Nanobody design against a Bradyrhizobium HEAT repeat domain-containing protein

The target, a HEAT repeat domain-containing protein from Bradyrhizobium: MGKLNDADERVRCSALHTLACDRCKEGACKPEEGEVLPKAIRLLARDPDAHVRAMAIEVVGQFVHTNALAAAAVSAAQQDDENSTVRKKAGWYVPGGPIYRRTKPRLGTIGAEQSR

The starting nanobody binder, numbered sequentially along its chain: QVQLVESGGGSVQAGGSLRLSCAASGSSISNYLMGWYRQAPGKQRELVAAIYSDGLPLYADFVKGRFTISRDNAKNTVYLQMNSLKPEDTAVYYCKAEKEGYSPYSEDYPYWGQGTQVTVSS

Predicted complex (target, then binder):
């Protein structure tokens, strides 16, 4: 978490990548959404480095179906980010986007979600 | 402990404006993520807007630039300016406060106000 505030953008990007890969493990990570998501949203909205903002989308995008702040943050990036690659990537996670559609929760997946 | 009291609701015709206020007491909101949520009869409560402690705002897509959230930490108050109101904006509007460094334990639970009714007639 402290690495998300590092002066070096490569450290911030690597920390986001780790969080995207290590998203809440079943039971052991239950408080992490409450800590991780607000900071990832700030990085997506305000980090001066476009690679950091693009990597923040990977973290925030995991929550677009279940967290209204995550959905709002990705939509804002899609509309307003100065970098075209960030806008395009954010577009994958808004309603109608390919990752949004691919990751939409399904009825009958209760067992897989409960095992988390 | 934080106590939240909403005000500024009322009835307005479509196209009109209202400004909601959320006055906090008990503790400063300077380190809180503040939000406005709404709930229409028979529907789930949904995010309208949120604002981080440093002033970063977030809006739900349906807002489409019609609403503006702001905060005044010196007055311990959060506002929602609602313009171009539509009948579908009719709901009870709730203020929410939560710490940005979330903890799942009781003292860090989010706080909610009692709600203020907004009614938009066509």
């Amino acid at each position: 978490m402290g690495k998300l505030n590092d002066a070096d953008e490569r450290v911030r990007c690597s920390a986001l990548h780790t969080l995207a890969c290590d998203r809440c493990k079943e039971g052991a990570c239950k408080p992490e959404e409450g800590e991780v998501l607000p900071k990832a949203i700030r990085l997506l909205a305000r980090d001066p480095d476009a690679h950091v903002r693009a990597m923040a989308i990977e973290v925030v995008g995991q929550f677009v179906h279940t967290n209204a702040l995550a959905a709002a943050a990705v939509s804002a990036a899609q509309q307003d980010d100065e970098n075209s690659t960030v806008r395009k990537k954010a577009g994958w996670y808004v309603p109608g986007g390919p990752i949004y559609r691919r990751t939409k929760p399904r009825l009958g997946t209760i067992g897989a979600e409960q095992s988390r | 402990q934080v106590q939240l009291v909403e005000s500024g609701g009322g009835s307005v015709q479509a196209g009109g404006s209202l400004r909601l206020s959320c006055a906090a007491s008990g503790s400063s909101i300077s380190n809180y993520l503040m939000g406005w949520y709404r709930q229409a009869p028979g529907k789930q409560r949904e995010l309208v807007a949120a604002i981080y402690s440093d002033g970063l705002p977030l809006y739900a897509d349906f807002v489409k630039g019609r609403f503006t959230i702001s905060r005044d930490n010196a007055k311990n108050t959060v506002y929602l300016q609602m313009n171009s109101l539509k009948p579908e904006d009719t709901a009870v509007y709730y203020c929410k406060a939560e710490k940005e460094g979330y903890s799942p334990y009781s003292e860090d639970y989010p706080y909610w106000g009692q709600g203020t009714q907004v009614t938009v007639s066509s």

All structures and binding effects here come from computation, not measurement.

1. The first variant puts leucine in place of Ser53 and lysine in place of Gly55 in the binder's CDR2 loop. The starting design, our parent sequence, has no reliable pose, so its contacts are unknown. The variant comes out behind in the prediction. Both mutations add bulk, and the binder's placement stays uncertain.

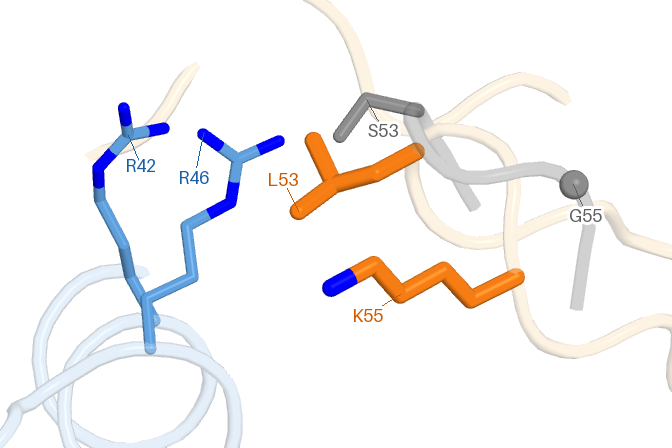
Leu53 and Lys55 with target Arg42 and Arg46, the parent overlaid on the new pose (old side chains gray, new orange, target residues blue). These views use one predicted model apiece and draw its polar contacts as dashes; the description keeps to bonds found in a majority of the models.

2. Also in CDR2, histidine in place of Tyr52 shrinks an aromatic ring, and isoleucine in place of Ser53 removes a hydroxyl. By the model, this variant is less likely to bind. No dependable contacts explain why.

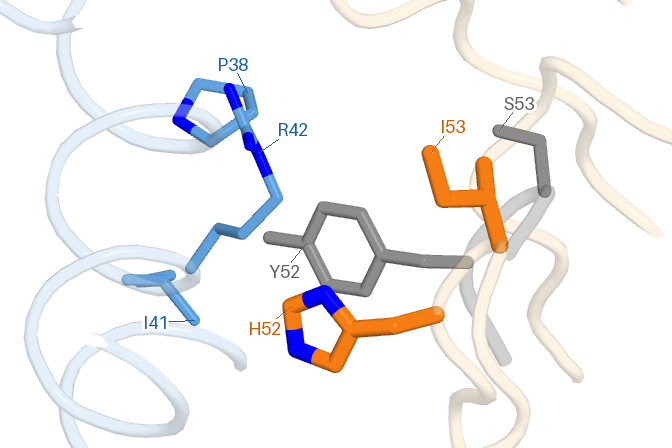
His52 and Ile53 with target Pro38, Ile41 and Arg42.

3. Isoleucine in place of Leu56 moves a side-chain branch in CDR2, while serine in place of Gly101 restricts the CDR3 backbone. The pair is predicted to destabilize the complex, whose geometry remains unresolved.

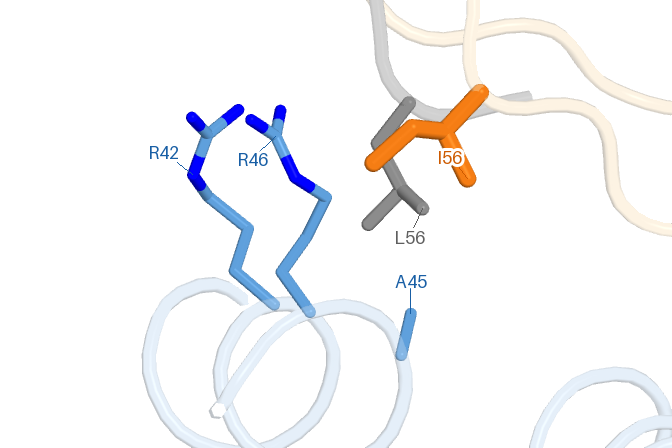
Ile56 with target Arg42, Ala45 and Arg46.

4. Next come proline in place of Ala50 in CDR2 and isoleucine in place of Glu100 in CDR3. The prediction puts this variant behind. Proline removes a backbone hydrogen-bond donor and isoleucine a charge, but without a trustworthy pose we cannot blame either.

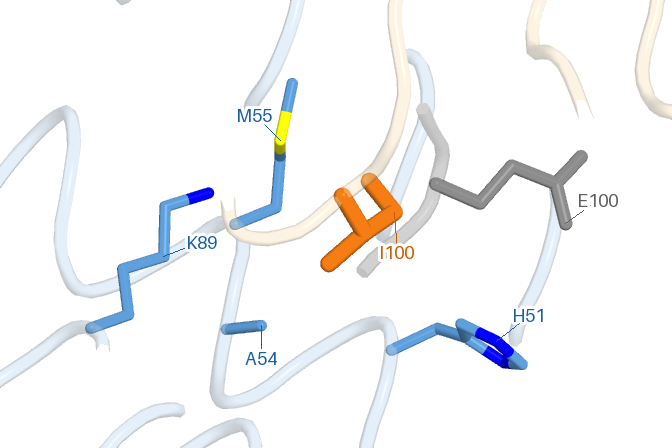
Ile100 with target His51, Ala54, Met55 and Lys89, the parent overlaid on the new pose.

5. Glutamine in place of Asp54 removes a CDR2 charge, and methionine in place of Tyr102 removes a CDR3 ring. Binding becomes less likely, by the model, and the uncertain structure offers no reason.

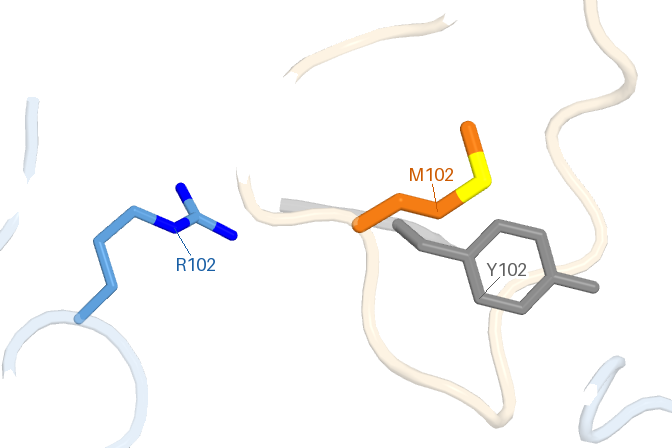
Binder Met102 with target Arg102, the parent overlaid on the new pose.

6. Valine goes in place of both Leu56 and Leu58, shortening two hydrophobic CDR2 side chains. This is predicted to destabilize the complex. Lost reach may matter, though there are no reliable contacts to confirm it.

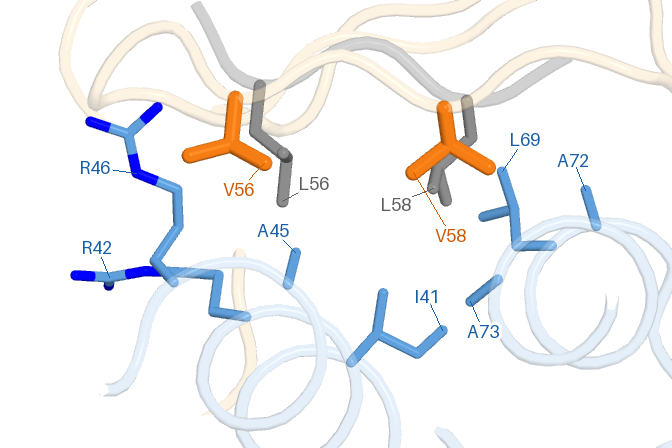
Val56 and Val58 with target Ile41, Arg42, Ala45, Arg46, Leu69, Ala72 and Ala73.

7. Threonine in place of Pro57 frees the CDR2 backbone, and aspartate in place of Ser106 adds a charge to CDR3. The variant falls behind in the prediction, with no settled pose to interpret.

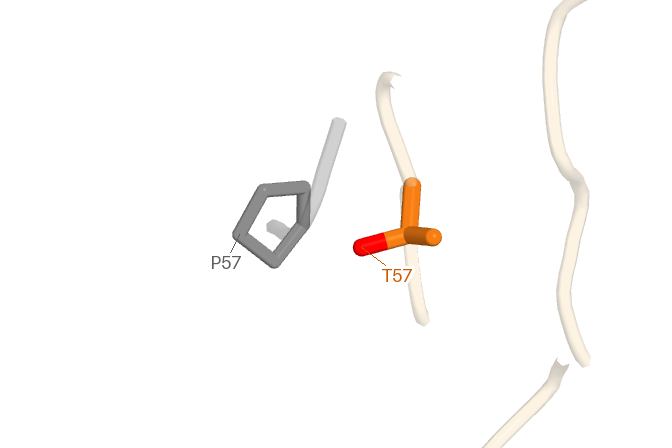
Threonine in place of binder Pro57, with no target residue close enough to draw.

8. CDR3 receives asparagine in place of Tyr102 and glycine in place of Pro104. The variant comes out about level in the prediction. Smaller side chains and a looser backbone leave the pose undecided, and the parent sequence stays.

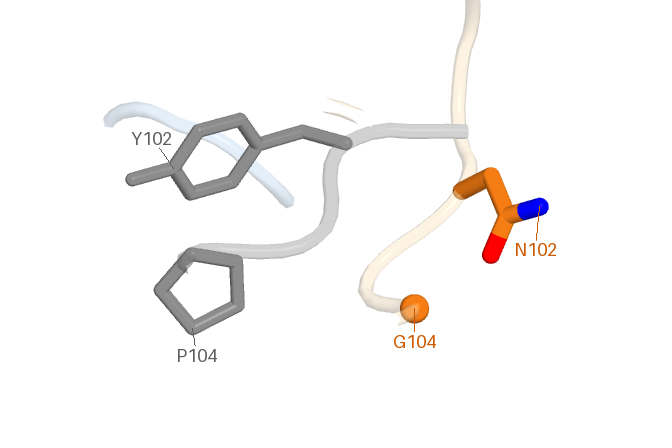
Binder Asn102 and Gly104, the parent overlaid on the new pose, with no target residue nearby.

9. Glutamine in place of Leu56 makes a CDR2 position polar, while isoleucine in place of Pro104 adds hydrophobic bulk to CDR3. The model finds this variant less likely to bind and again cannot place it reliably.

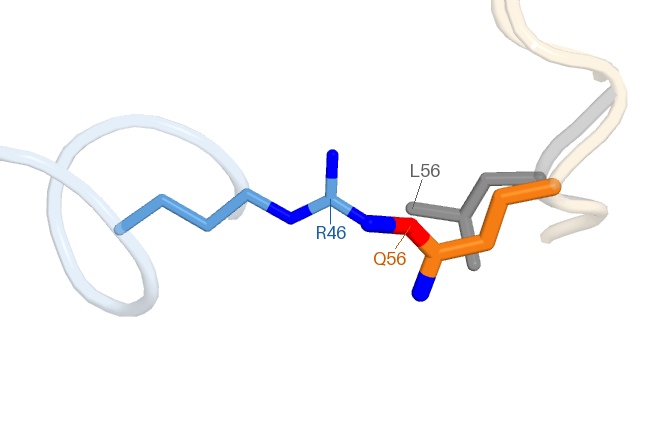
Gln56 with target Arg46, the parent overlaid on the new pose.

10. CDR2 takes aromatic phenylalanine in place of Leu56 and polar asparagine in place of Leu58. Together they are predicted to destabilize the complex, for reasons the doubtful pose cannot reveal. The parent sequence is still the starting design.

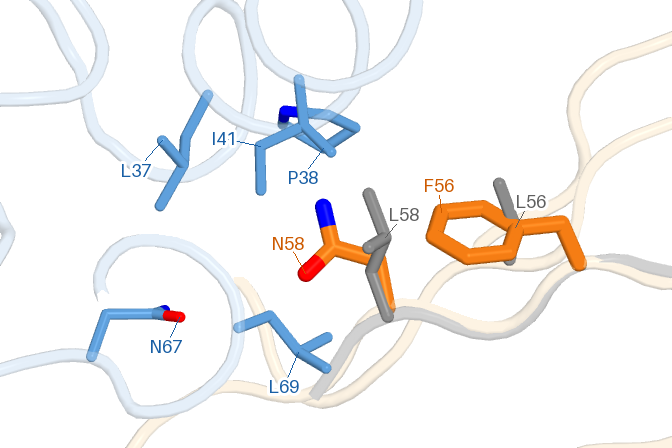
Phe56 and Asn58 with target Leu37, Pro38, Ile41, Asn67 and Leu69, the parent overlaid on the new pose.

11. Isoleucine in place of Leu33 moves a side-chain branch in CDR1, and aspartate in place of Ser106 adds a charge to CDR3. The variant comes out far ahead in the prediction and becomes the parent sequence. A defined pose emerges, with Ile33 resting against target Pro38 and Asp106 making no lasting target contact. Isoleucine's branch near the backbone may fit this surface better, but neither mutation is tested alone.

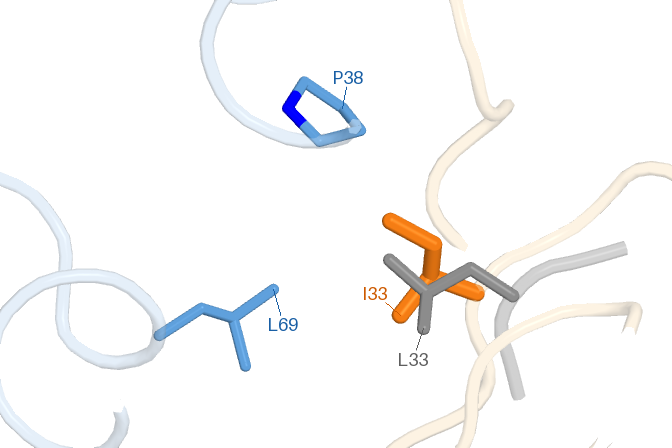
Binder Ile33 with target Pro38 and Leu69.

12. In CDR2, lysine goes in place of Gly55, which only grazes target Arg46, and threonine in place of Pro57, which has no persistent target contact. The pair is predicted to stabilize the complex, and both join the parent sequence. Their own contacts are unchanged, but binder Asp54 gains a backbone hydrogen bond to target Arg46, suggesting that the loop adjusts. Each mutation appeared earlier in a losing pair, so sequence context probably matters.

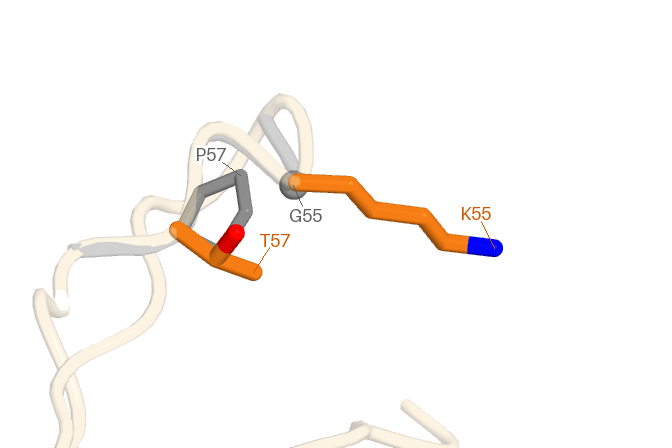
Binder Lys55 and Thr57, with no target residue close enough to draw.

13. Leucine returns in place of CDR1 Ile33, which lies against target Pro38. Serine goes in place of CDR3 Gly101, whose backbone hydrogen-bonds to that of target Gly34. By the model, binding is far less likely, and the defined pose disappears. Leucine may fit less well, or serine may hinder the close backbone approach that glycine allows. Binder Asp106 is still present and does not rescue the pose.

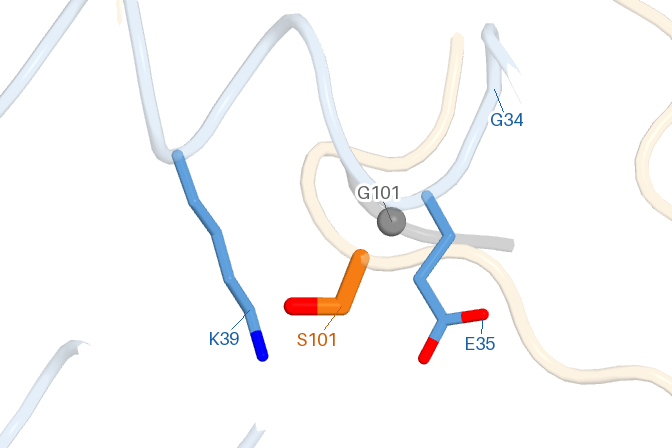
Ser101 with target Gly34, Glu35 and Lys39.

14. This variant has serine in place of CDR2 Leu58, which contacts target Leu69 and Ala73, and glutamine in place of CDR3 Glu100, which forms a salt bridge with target Arg42. It lands far behind in the prediction, without a reliable pose. Serine is small and polar for a hydrophobic patch, and glutamine keeps glutamate's size but not its charge. Either loss could be responsible.

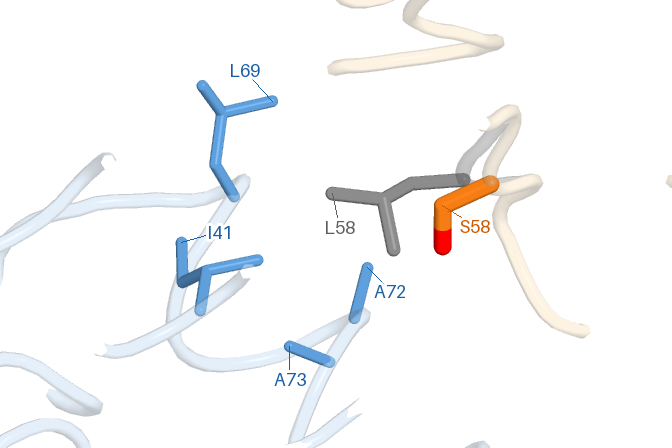
Ser58 with target Ile41, Leu69, Ala72 and Ala73, the variant overlaid on the parent's pose.

15. Serine in place of Leu58 is now paired with glutamine in place of Tyr59. In the parent's CDR2, the leucine covers target Leu69 and Ala73, while the tyrosine just brushes target Ala72. The mutations are predicted to destabilize the complex greatly, and the pose is lost. Two large setbacks sharing Ser58 suggest that leucine's packing matters, although each includes another mutation.

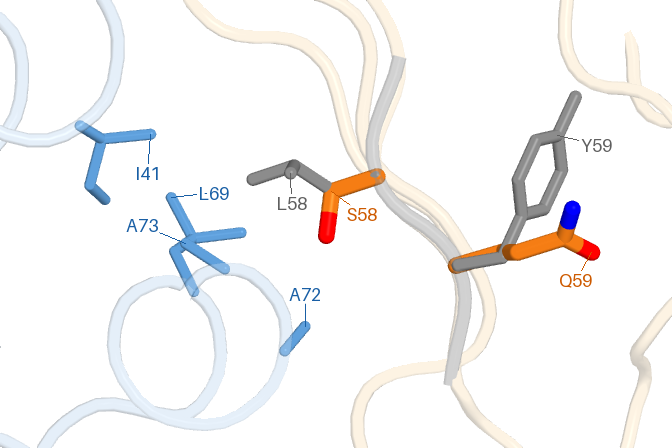
Ser58 and Gln59 with target Ile41, Leu69, Ala72 and Ala73, the variant overlaid on the parent's pose.

16. Phenylalanine goes in place of CDR2 Leu56, which sits against target Ala45 and Arg46, and arginine in place of CDR3 Glu98, which scarcely reaches target Leu69. The model rates the variant far less likely to bind and gives it no clear placement. The ring may crowd the target helix, or the charge reversal may be unwelcome at a site that already carries arginines.

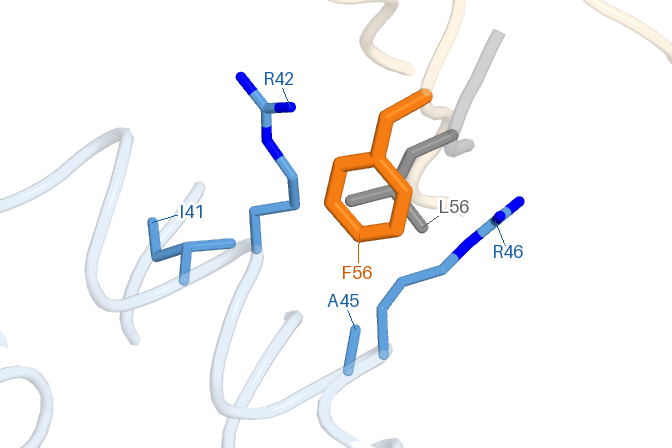
Phe56 with target Ile41, Arg42, Ala45 and Arg46.

17. Leucine goes in place of CDR2 Tyr52, which contacts target Pro38, Ile41 and Arg42 and hydrogen-bonds to the Pro38 backbone. Tyrosine goes in place of CDR3 Pro110, which has no consistent target contact. The prediction puts this variant far ahead, and it becomes the parent sequence. Leu52 packs against target Arg42, while Tyr110 finds no steady partner on the target. Binder Ser53 now hydrogen-bonds to Arg42, and binder Asp54 packs against that arginine while losing its backbone bond to target Arg46. Binder Ile33 shifts from target Pro38 to Leu69. The smaller leucine may let CDR2 settle around Arg42, though an indirect effect of Tyr110 is also possible.

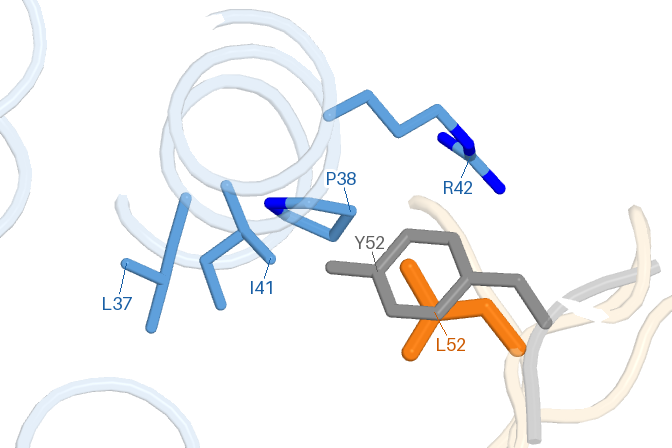
Leu52 with target Leu37, Pro38, Ile41 and Arg42.

18. CDR2 receives tyrosine in place of Leu56, which contacts target Ile41, Ala45 and Arg46, and glutamate in place of Leu58, which contacts target Ile41, Leu69 and Ala73. The variant comes out far behind in the prediction. The binder adopts a different pose: Tyr56 meets target Pro98, while Glu58 packs against target Lys88 and Trp92, forming a salt bridge and a hydrogen bond, respectively. The earlier hydrophobic patch probably accommodates the ring or the charge poorly, and attractive contacts elsewhere need not compensate.

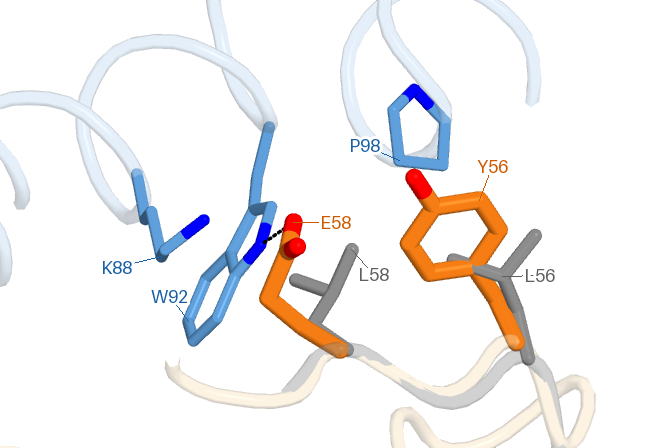
Tyr56 and Glu58 with target Lys88, Trp92 and Pro98, the parent overlaid on the new pose.

The best design is variant 17, predicted to be far more likely to bind than the start, with a confidently modelled interface. It carries the mutations to Ile33, Leu52, Lys55, Thr57, Asp106 and Tyr110.

Its sequence: QVQLVESGGGSVQAGGSLRLSCAASGSSISNYIMGWYRQAPGKQRELVAAILSDKLTLYADFVKGRFTISRDNAKNTVYLQMNSLKPEDTAVYYCKAEKEGYSPYDEDYYYWGQGTQVTVSS

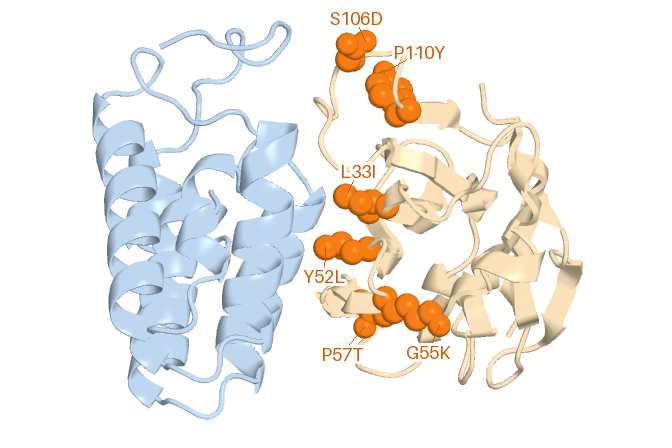
The final complex, with the target pale blue, the binder pale orange and side chains that differ from the start as orange spheres.

Against this target, the predictions favor medium-sized aliphatic side chains on the hydrophobic faces of its helices. Binder Leu56 covers target Ile41, Ala45 and Arg46, and binder Leu58 covers target Ile41, Leu69 and Ala73. Binder Ile33 and framework Leu47 also meet Leu69. Around target Arg42, the favored binder residues are a leucine at 52 for packing, a small hydrogen-bonding serine at 53, and acidic Asp54 and Glu100 for salt bridges. Asp54 also pairs with target Arg46.

Hydrogen bonds extend the modelled interface, from binder Gly101 to the backbone of target Gly34, from binder Tyr105 to target Glu33 and Thr66, and from framework Asp61 to target Ser75. Binder Pro104 adds packing against target Glu33.

The predictions argue against aromatic, polar or beta-branched replacements for binder Leu56, smaller or polar ones for Leu58, loss of the charge at Glu100, and serine at Gly101. Because every variant changes two residues, these cautions are inferences, best supported at positions 56 and 58, where several different pairs all fall behind.